# Nanobody variants against a Fur family transcriptional regulator

Target sequence: MKLTKKRQQILNLIQSSDTPINAKFLKSKVDFDLSTIYRALEFLEKNNYIFSFDFENEKYYFKEENANFFICDSCKHIETVPEFSNEETEKEKSELKKRGFSLLSHLSIFKGKCNDCD

Starting nanobody: EVQLVESGGGLVQAGGSLRLFCAASGFTVRSYEVSWLRQAPGKRREWVALIYSSGDTSYADSVKDRFTISRDNAKNTVSLQMNSLKPEDTAIYFCARHKAFNIGRASSAFDYWGQGTQVTVSS

Structure prediction before any mutation:
């Protein structure tokens, strides 16, 4: 599917980011209004270009269909964590299939304390 | 050369107020995400507040509604207004510039730091 110029701008910013990002960050990087940003995010998420989770009453967006994040309980830092191995993923997918479920994607959020807060 | 210089620290009684300043050179504060962090005695650095280049802000829960981060683009400074100060706010306060495309709150999210300014809140 062909993306509009504004949708492509939003997608590029998310793909270039080292952390999940929110609309406040996107607003600071584009020259169009917040309602247009949210419509682009909605379109991109509906069409599986990007994904999100809710945190501190805001949505945070990222590019990976299968993602693991760490959130520090103290400072609320969000860090990308390496994905599960192929073996781990296939084990869980097979177990879910036996129970009548087809795995499409996953999002894991680990909580703890980062080095700055430990 | 990028530099950040904090000032405005000092001794204040609990319940009091203090305003910190971060003077930036070598870059335009308007164009970057900038945060205040703090390090209490015997503790690691803790993220306090962030101002986005748009002017939007985010705060740690421990300081929300008491602290206000702001920016003066003409003076190229970022400020932290601290109200209703508590002894637990005692720390060295640092301003730091975020790396491009990074809104993280851990030390690895920042590429430049100031030297810090001491804030001491007495009981």
């Amino acid at each position: 599917m062909k993306l509009t110029k504004k949708r492509q701008q939003i997608l590029n910013l998310i793909q270039s980011s080292d952390t999940p990002i929110n609309a406040k960050f996107l607003k600071s990087k584009v020259d169009f209004d917040l309602s247009t940003i949210y419509r682009a995010l909605e379109f991109l998420e509906k069409n599986n270009y990007i994904f999100s989770f809710d945190f501190e009453n805001e949505k945070y967006y990222f590019k990976e269909e299968n993602a693991n994040f760490f959130i520090c309980d103290s400072c609320k830092h969000i860090e990308t964590v390496p994905e599960f191995s192929n073996e781990e993923t296939e084990k869980e997918k097979s177990e879910l299939k036996k129970r009548g479920f087809s795995l499409l994607s996953h999002l894991s959020i680990f909580k703890g304390k980062c080095n700055d807060c430990d | 050369e990028v530099q950040l210089v904090e000032s405005g620290g000092g001794l204040v009684q609990a319940g009091g107020s203090l305003r910190l300043f971060c003077a930036a050179s070598g870059f335009t504060v308007r164009s970057y995400e900038v945060s205040w962090l703090r390090q209490a005695p015997g503790k690691r650095r803790e993220w306090v507040a962030l101002i986005y280049s748009s002017g939007d802000t985010s705060y740690a829960d421990s300081v929300k509604d008491r602290f206000t981060i702001s920016r003066d683009n003409a003076k190229n400074t970022v400020s932290l207004q601290m109200n209703s100060l508590k002894p637990e706010d005692t720390a060295i306060y640092f301003c730091a510039r975020h790396k491009a495309f990074n809104i993280g709150r851990a030390s690895s999210a920042f590429d430049y730091w100031g030297q810090g300014t001491q804030v001491t809140v007495s009981s």

The target's site includes a helical stretch bearing Lys24, Phe25, Lys27, Ser28 and Lys29, the preceding loop with Ile21 and Asn22, and patches around His77 and Asp116. Numbering is sequential along each chain, with no antibody scheme. All structures and binding effects are computed, not measured.

Each step mutates the reference, the best nanobody so far.

## 1. Y52M

In CDR2, Tyr52 hydrogen-bonds to target Asn22 and rests against Lys24 and Phe25. What does methionine do here?

Result: Y52M is predicted to weaken binding greatly. No reliable pose emerges, but losing both ring and hydroxyl is a likely cause.

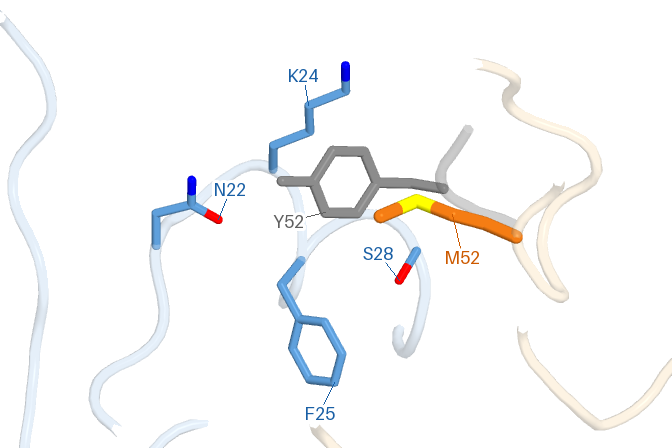
Y52M near target Asn22, Lys24 and Phe25, with the old side chain gray, the new orange and target residues blue. The close-ups each come from a single predicted structure, whose polar contacts are dashed; only those that persist from model to model count as bonds in the text.

## 2. I103S

CDR3's Ile103 lies against target Ile21 and Phe25, its backbone hydrogen-bonded to Thr19. How does serine compare?

Result: Serine is computed to be highly unfavorable, and the pose is uncertain. A small polar group probably cannot cover this hydrophobic patch.

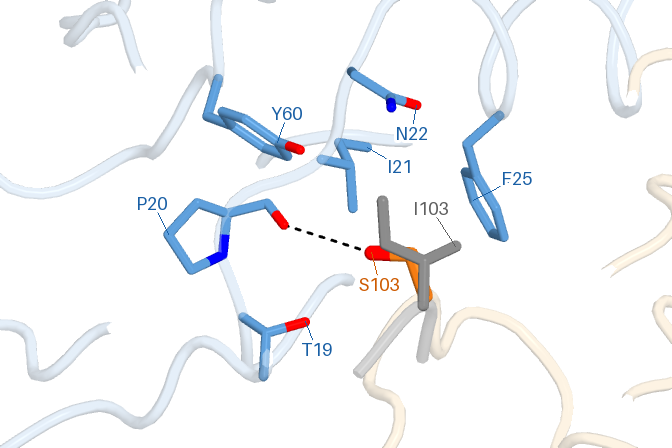
I103S near target Thr19, Ile21 and Phe25.

## 3. R105N

CDR3's Arg105 forms a salt bridge with target Glu56 and contacts Lys76 and His77. What happens with asparagine?

Result: Predicted binding weakens sharply, with no dependable pose. Asparagine may lack the necessary reach or charge.

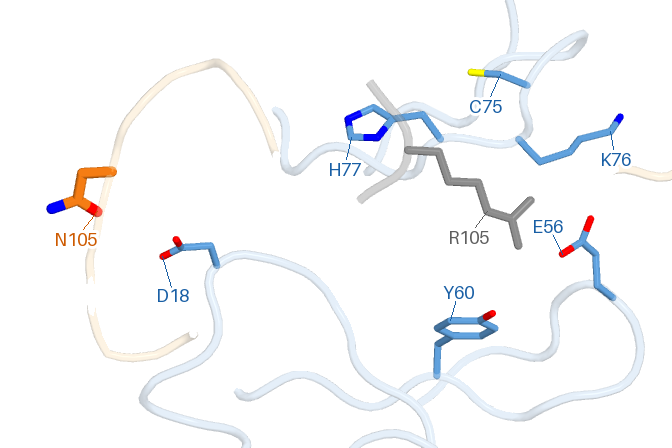
R105N, overlaid on the earlier pose, near target Glu56, Lys76 and His77.

## 4. S58Y

Ser58 in CDR2 only grazes target Lys24. What is the effect of tyrosine?

Result: The mutation is computed to be unfavorable. The complex cannot be modelled reliably, so crowding by the ring is only a guess.

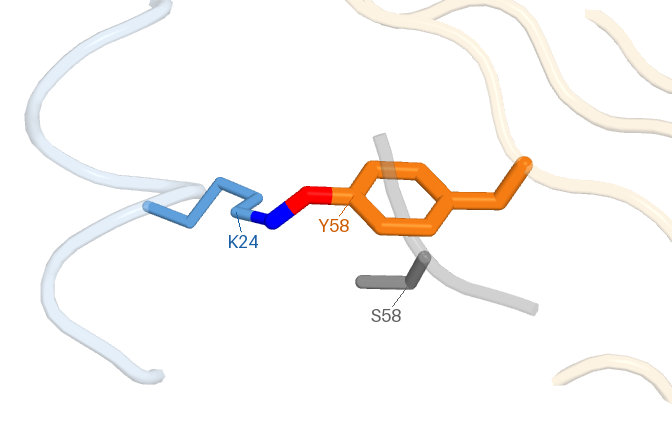
S58Y near target Lys24.

## 5. S54G

CDR2's Ser54 sits against target Lys27 and Ser28. What follows when it becomes glycine?

Result: S54G is predicted to strengthen binding and joins the reference. The Gly54 backbone hydrogen-bonds to target Ser28, which loses bonds from nanobody Glu33 and Ser53, while Ser53 gains one to target Lys29. Glycine's flexibility may let the loop fit the helix better.

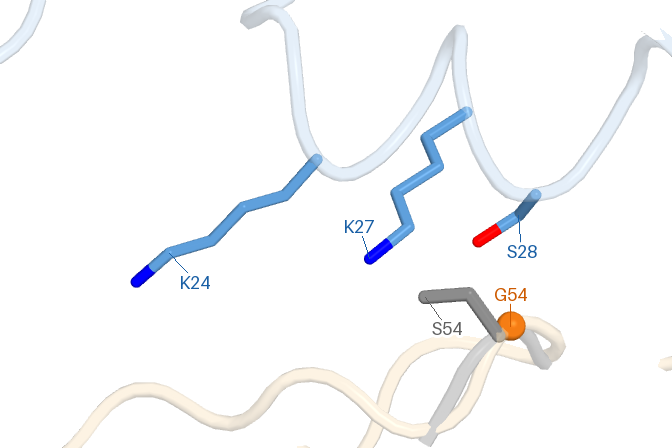
S54G near target Lys27 and Ser28.

## 6. S58D

With Gly54 in place, nanobody Ser58 still just brushes target Lys24. How does aspartate fare?

Result: Aspartate is computed to be favorable, so the reference now carries S54G and S58D. Asp58 forms a salt bridge with target Lys24, which probably outweighs repulsion from the target's nearby Glu58. Nanobody Ile103 also gains contact with target Asn22.

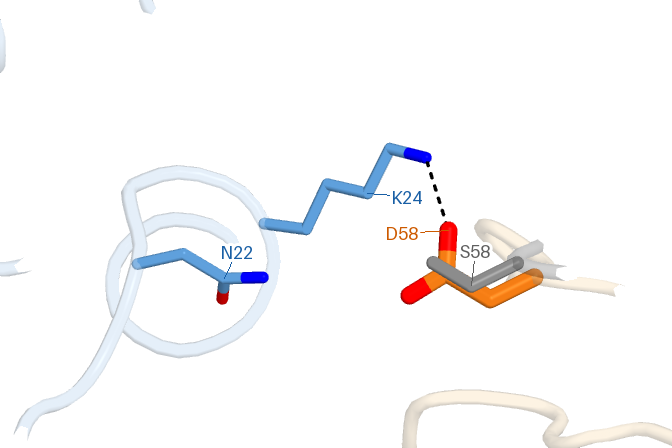
S58D near target Asn22 and Lys24.

## 7. Y52Q

Nanobody Tyr52 touches target Asn22, Lys24 and Phe25, hydrogen-bonding to the first. What if it becomes glutamine?

Result: Binding is predicted to weaken markedly, and no trustworthy pose results. A flexible amide apparently cannot replace the phenol ring.

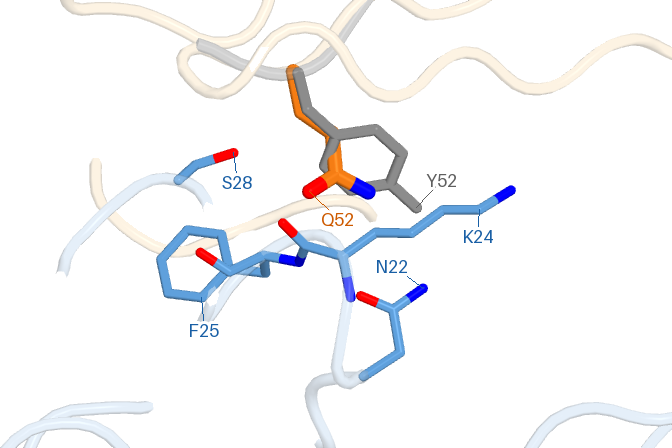
Y52Q, overlaid on the earlier pose, near target Asn22, Lys24 and Phe25.

## 8. S53Y

CDR2's Ser53 hydrogen-bonds to target Lys29. What does tyrosine change?

Result: S53Y is computed to be strongly unfavorable. The ring lies against target Ser28 and Lys29, but the Lys29 hydrogen bond disappears, as does nanobody Gly54's bond to Ser28. Its bulk probably displaces the loop.

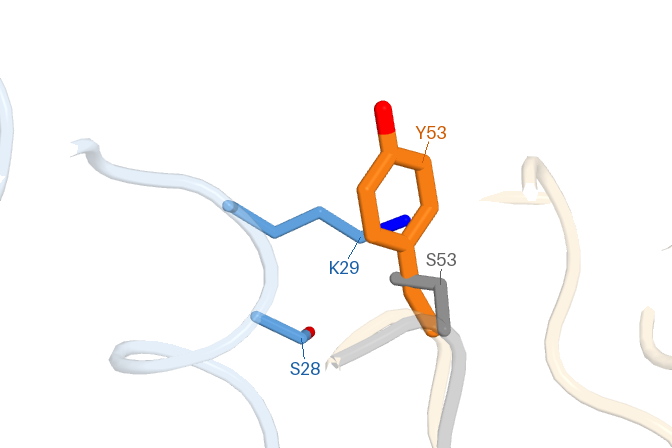
S53Y near target Ser28 and Lys29.

## 9. F101A

CDR3's Phe101 contacts target Leu13, Ser16, Ser17 and Phe25. How does alanine compare?

Result: Predicted binding is essentially unchanged, and the reference keeps Phe101. Alanine touches only target Ser17, suggesting that the ring contributes little overall despite its contacts.

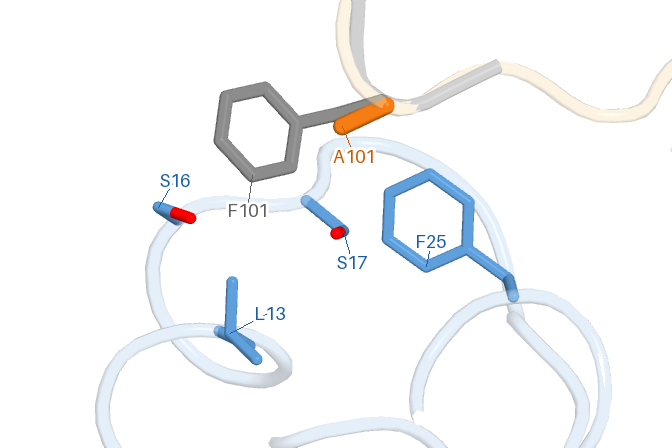
F101A near target Leu13, Ser16, Ser17 and Phe25.

## 10. G104K

Gly104 in CDR3 makes faint contact with target His77. What happens with lysine?

Result: This mutation is predicted to weaken binding severely, leaving the pose unresolved. The loop may need glycine's small size or backbone freedom.

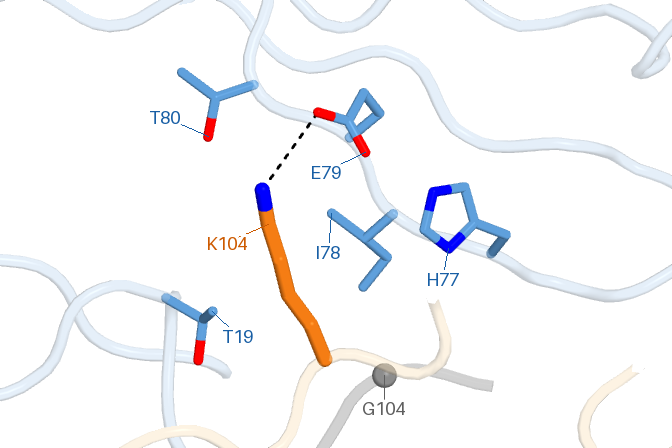
G104K near target His77, Ile78 and Glu79.

## 11. Y52H

Nanobody Tyr52 bonds to target Asn22 and leans on Lys24 and Phe25. How does histidine fare?

Result: Histidine is computed to be very unfavorable. It still meets Lys24 and Phe25 but loses Asn22, which suggests that tyrosine's reach to that residue matters.

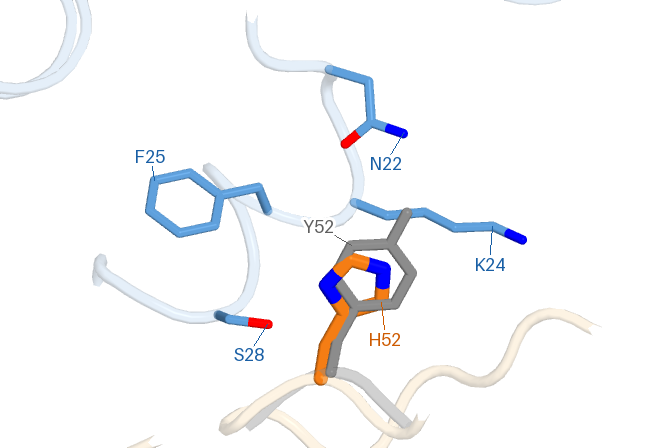
Y52H near target Asn22, Lys24 and Phe25.

## 12. S31T

CDR1's Ser31 scarcely reaches target Lys29. What does threonine do?

Result: The computed effect is about neutral, so Ser31 stays. Thr31 makes a backbone hydrogen bond to target Lys29, apparently worth little at this edge of the interface.

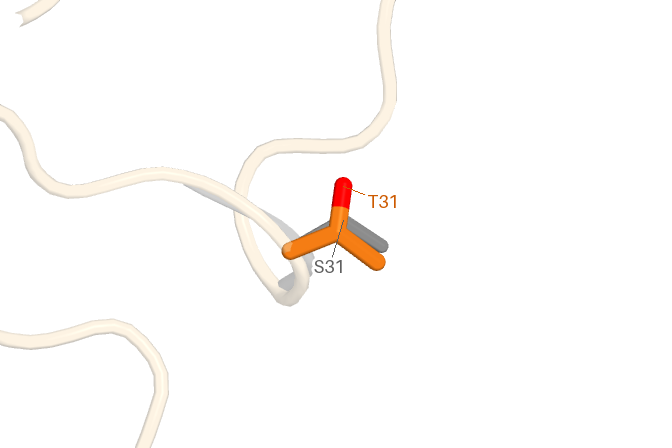
S31T, with no target residue close enough to draw.

## 13. T57Q

The backbone of CDR2's Thr57 hydrogen-bonds to target Lys24. What if glutamine takes its place?

Result: Predicted binding hardly changes, and Thr57 is retained. Gln57 only skims Lys24, so the bond seems dispensable.

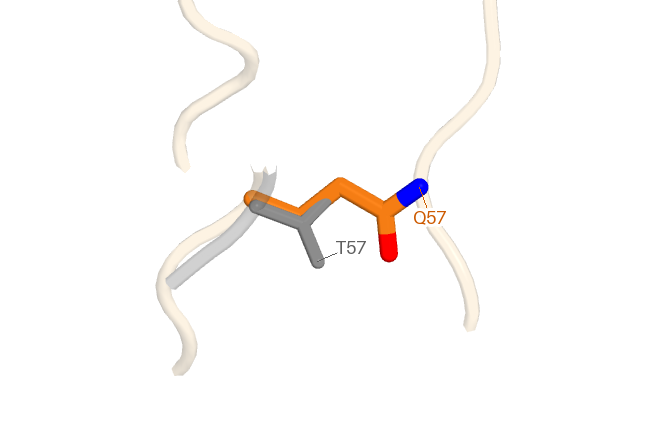
T57Q, with no target residue close enough to draw.

## 14. R105Y

Nanobody Arg105 now lies along target Cys75, Lys76 and His77, hydrogen-bonding to the Cys75 backbone and, through its own backbone, to His77. How does tyrosine compare?

Result: R105Y is predicted to weaken binding greatly. Tyrosine keeps the backbone bond to His77 but loses the packing there and the bond to Cys75. Arginine's long, charged side chain again seems important.

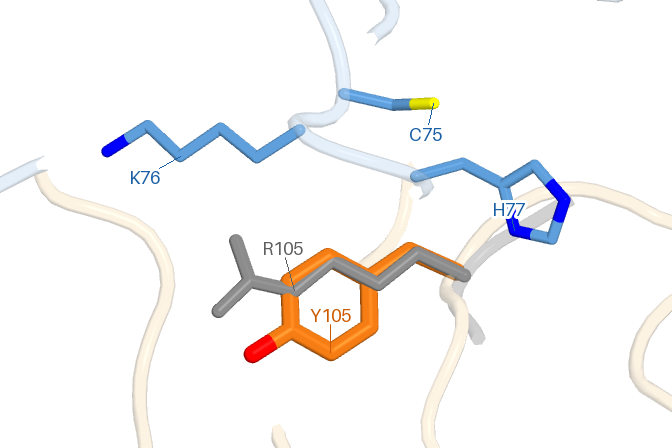
R105Y near target Cys75, Lys76 and His77.

## 15. Y52W

Nanobody Tyr52 spans target Asn22, Lys24 and Phe25. What is the effect of tryptophan?

Result: The larger ring is computed to be highly unfavorable. Like histidine, it retains Lys24 and Phe25 but loses Asn22, as does nanobody Ile103. Aromatic character alone appears insufficient.

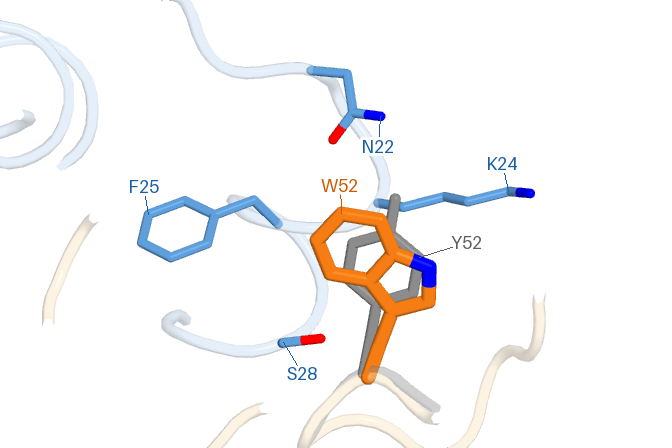
Y52W near target Asn22, Lys24 and Phe25.

## 16. G104A

Nanobody Gly104 lightly touches target His77. What does alanine change?

Result: Predicted binding weakens steeply. Ala104 grazes target His77 and Ile78. Elsewhere, nanobody Asp61 gains a salt bridge to target Lys76, while Ile103 loses target Asn22. These contacts do not explain the drop; the loop may need a conformation that favors glycine.

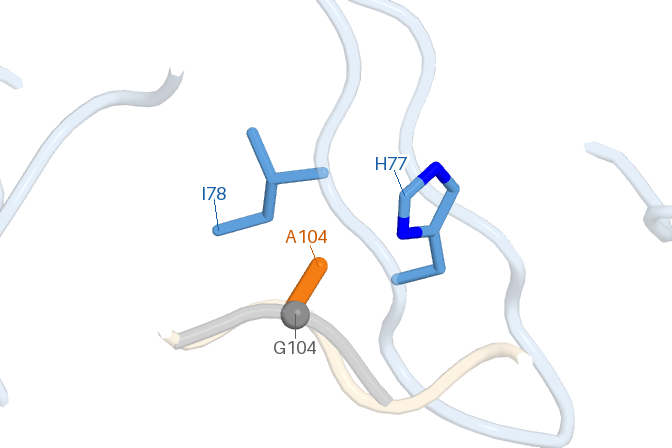
G104A near target His77 and Ile78.

## 17. Y52A

What happens when nanobody Tyr52, in contact with target Asn22, Lys24 and Phe25, becomes alanine?

Result: Y52A is computed to be strongly unfavorable, and its placement is uncertain. A methyl group presumably replaces neither the packing nor the hydrogen bond.

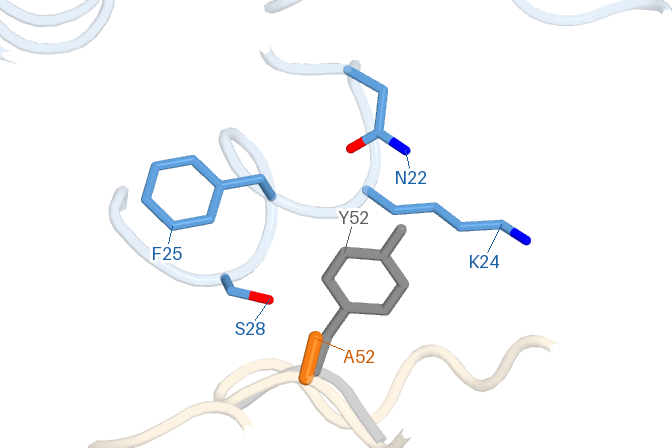
Y52A, overlaid on the earlier pose, near target Asn22, Lys24 and Phe25.

## 18. F101S

Nanobody Phe101 rests on target Leu13, Ser16, Ser17 and Phe25. How does serine fare?

Result: Serine is computed to be roughly neutral, and the reference stands. Like alanine, it touches only Ser17, again suggesting that the ring is optional.

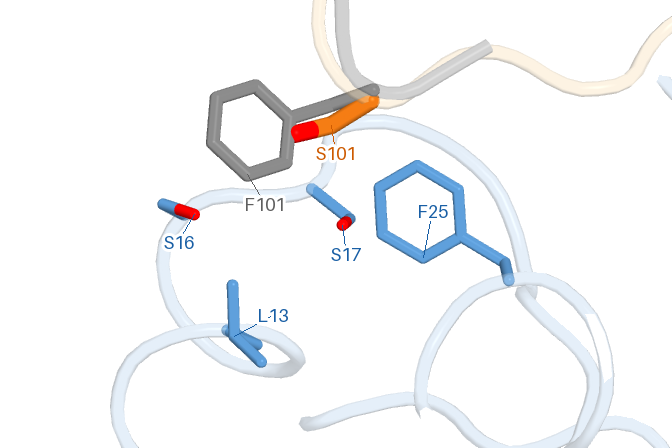
F101S near target Leu13, Ser16, Ser17 and Phe25.

## What this target wants

The best design carries S54G and S58D. It is predicted to bind far more strongly than the start, with a confidently modelled interface.

Final nanobody: EVQLVESGGGLVQAGGSLRLFCAASGFTVRSYEVSWLRQAPGKRREWVALIYSGGDTDYADSVKDRFTISRDNAKNTVSLQMNSLKPEDTAIYFCARHKAFNIGRASSAFDYWGQGTQVTVSS

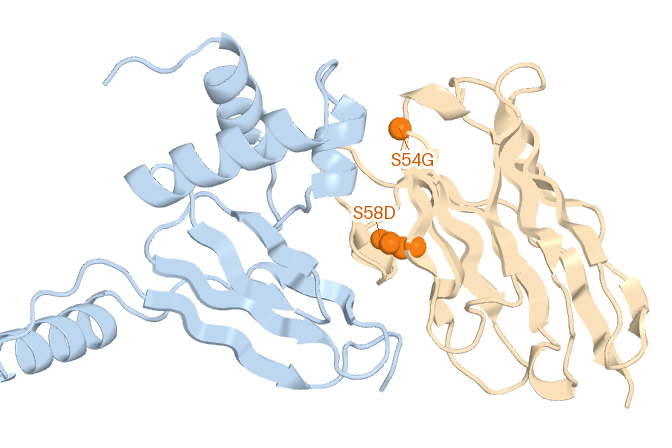
The final complex, with the target pale blue, the nanobody pale orange and the mutated positions as orange spheres.

The predictions favor an interface built on three nanobody side chains: Tyr52, which packs against the target helix while bonding to Asn22; hydrophobic Ile103, over target Ile21 and Phe25; and long, positive Arg105, beside target Cys75 to His77. They also favor glycine at nanobody positions 54 and 104, a small serine at 53, and aspartate at 58 facing target Lys24.

Nanobody positions 31, 57 and 101 tolerate the mutations tried. The predictions argue against replacing Tyr52, even with another aromatic residue, placing bulky rings at 53 or 58, or adding a side chain at 104.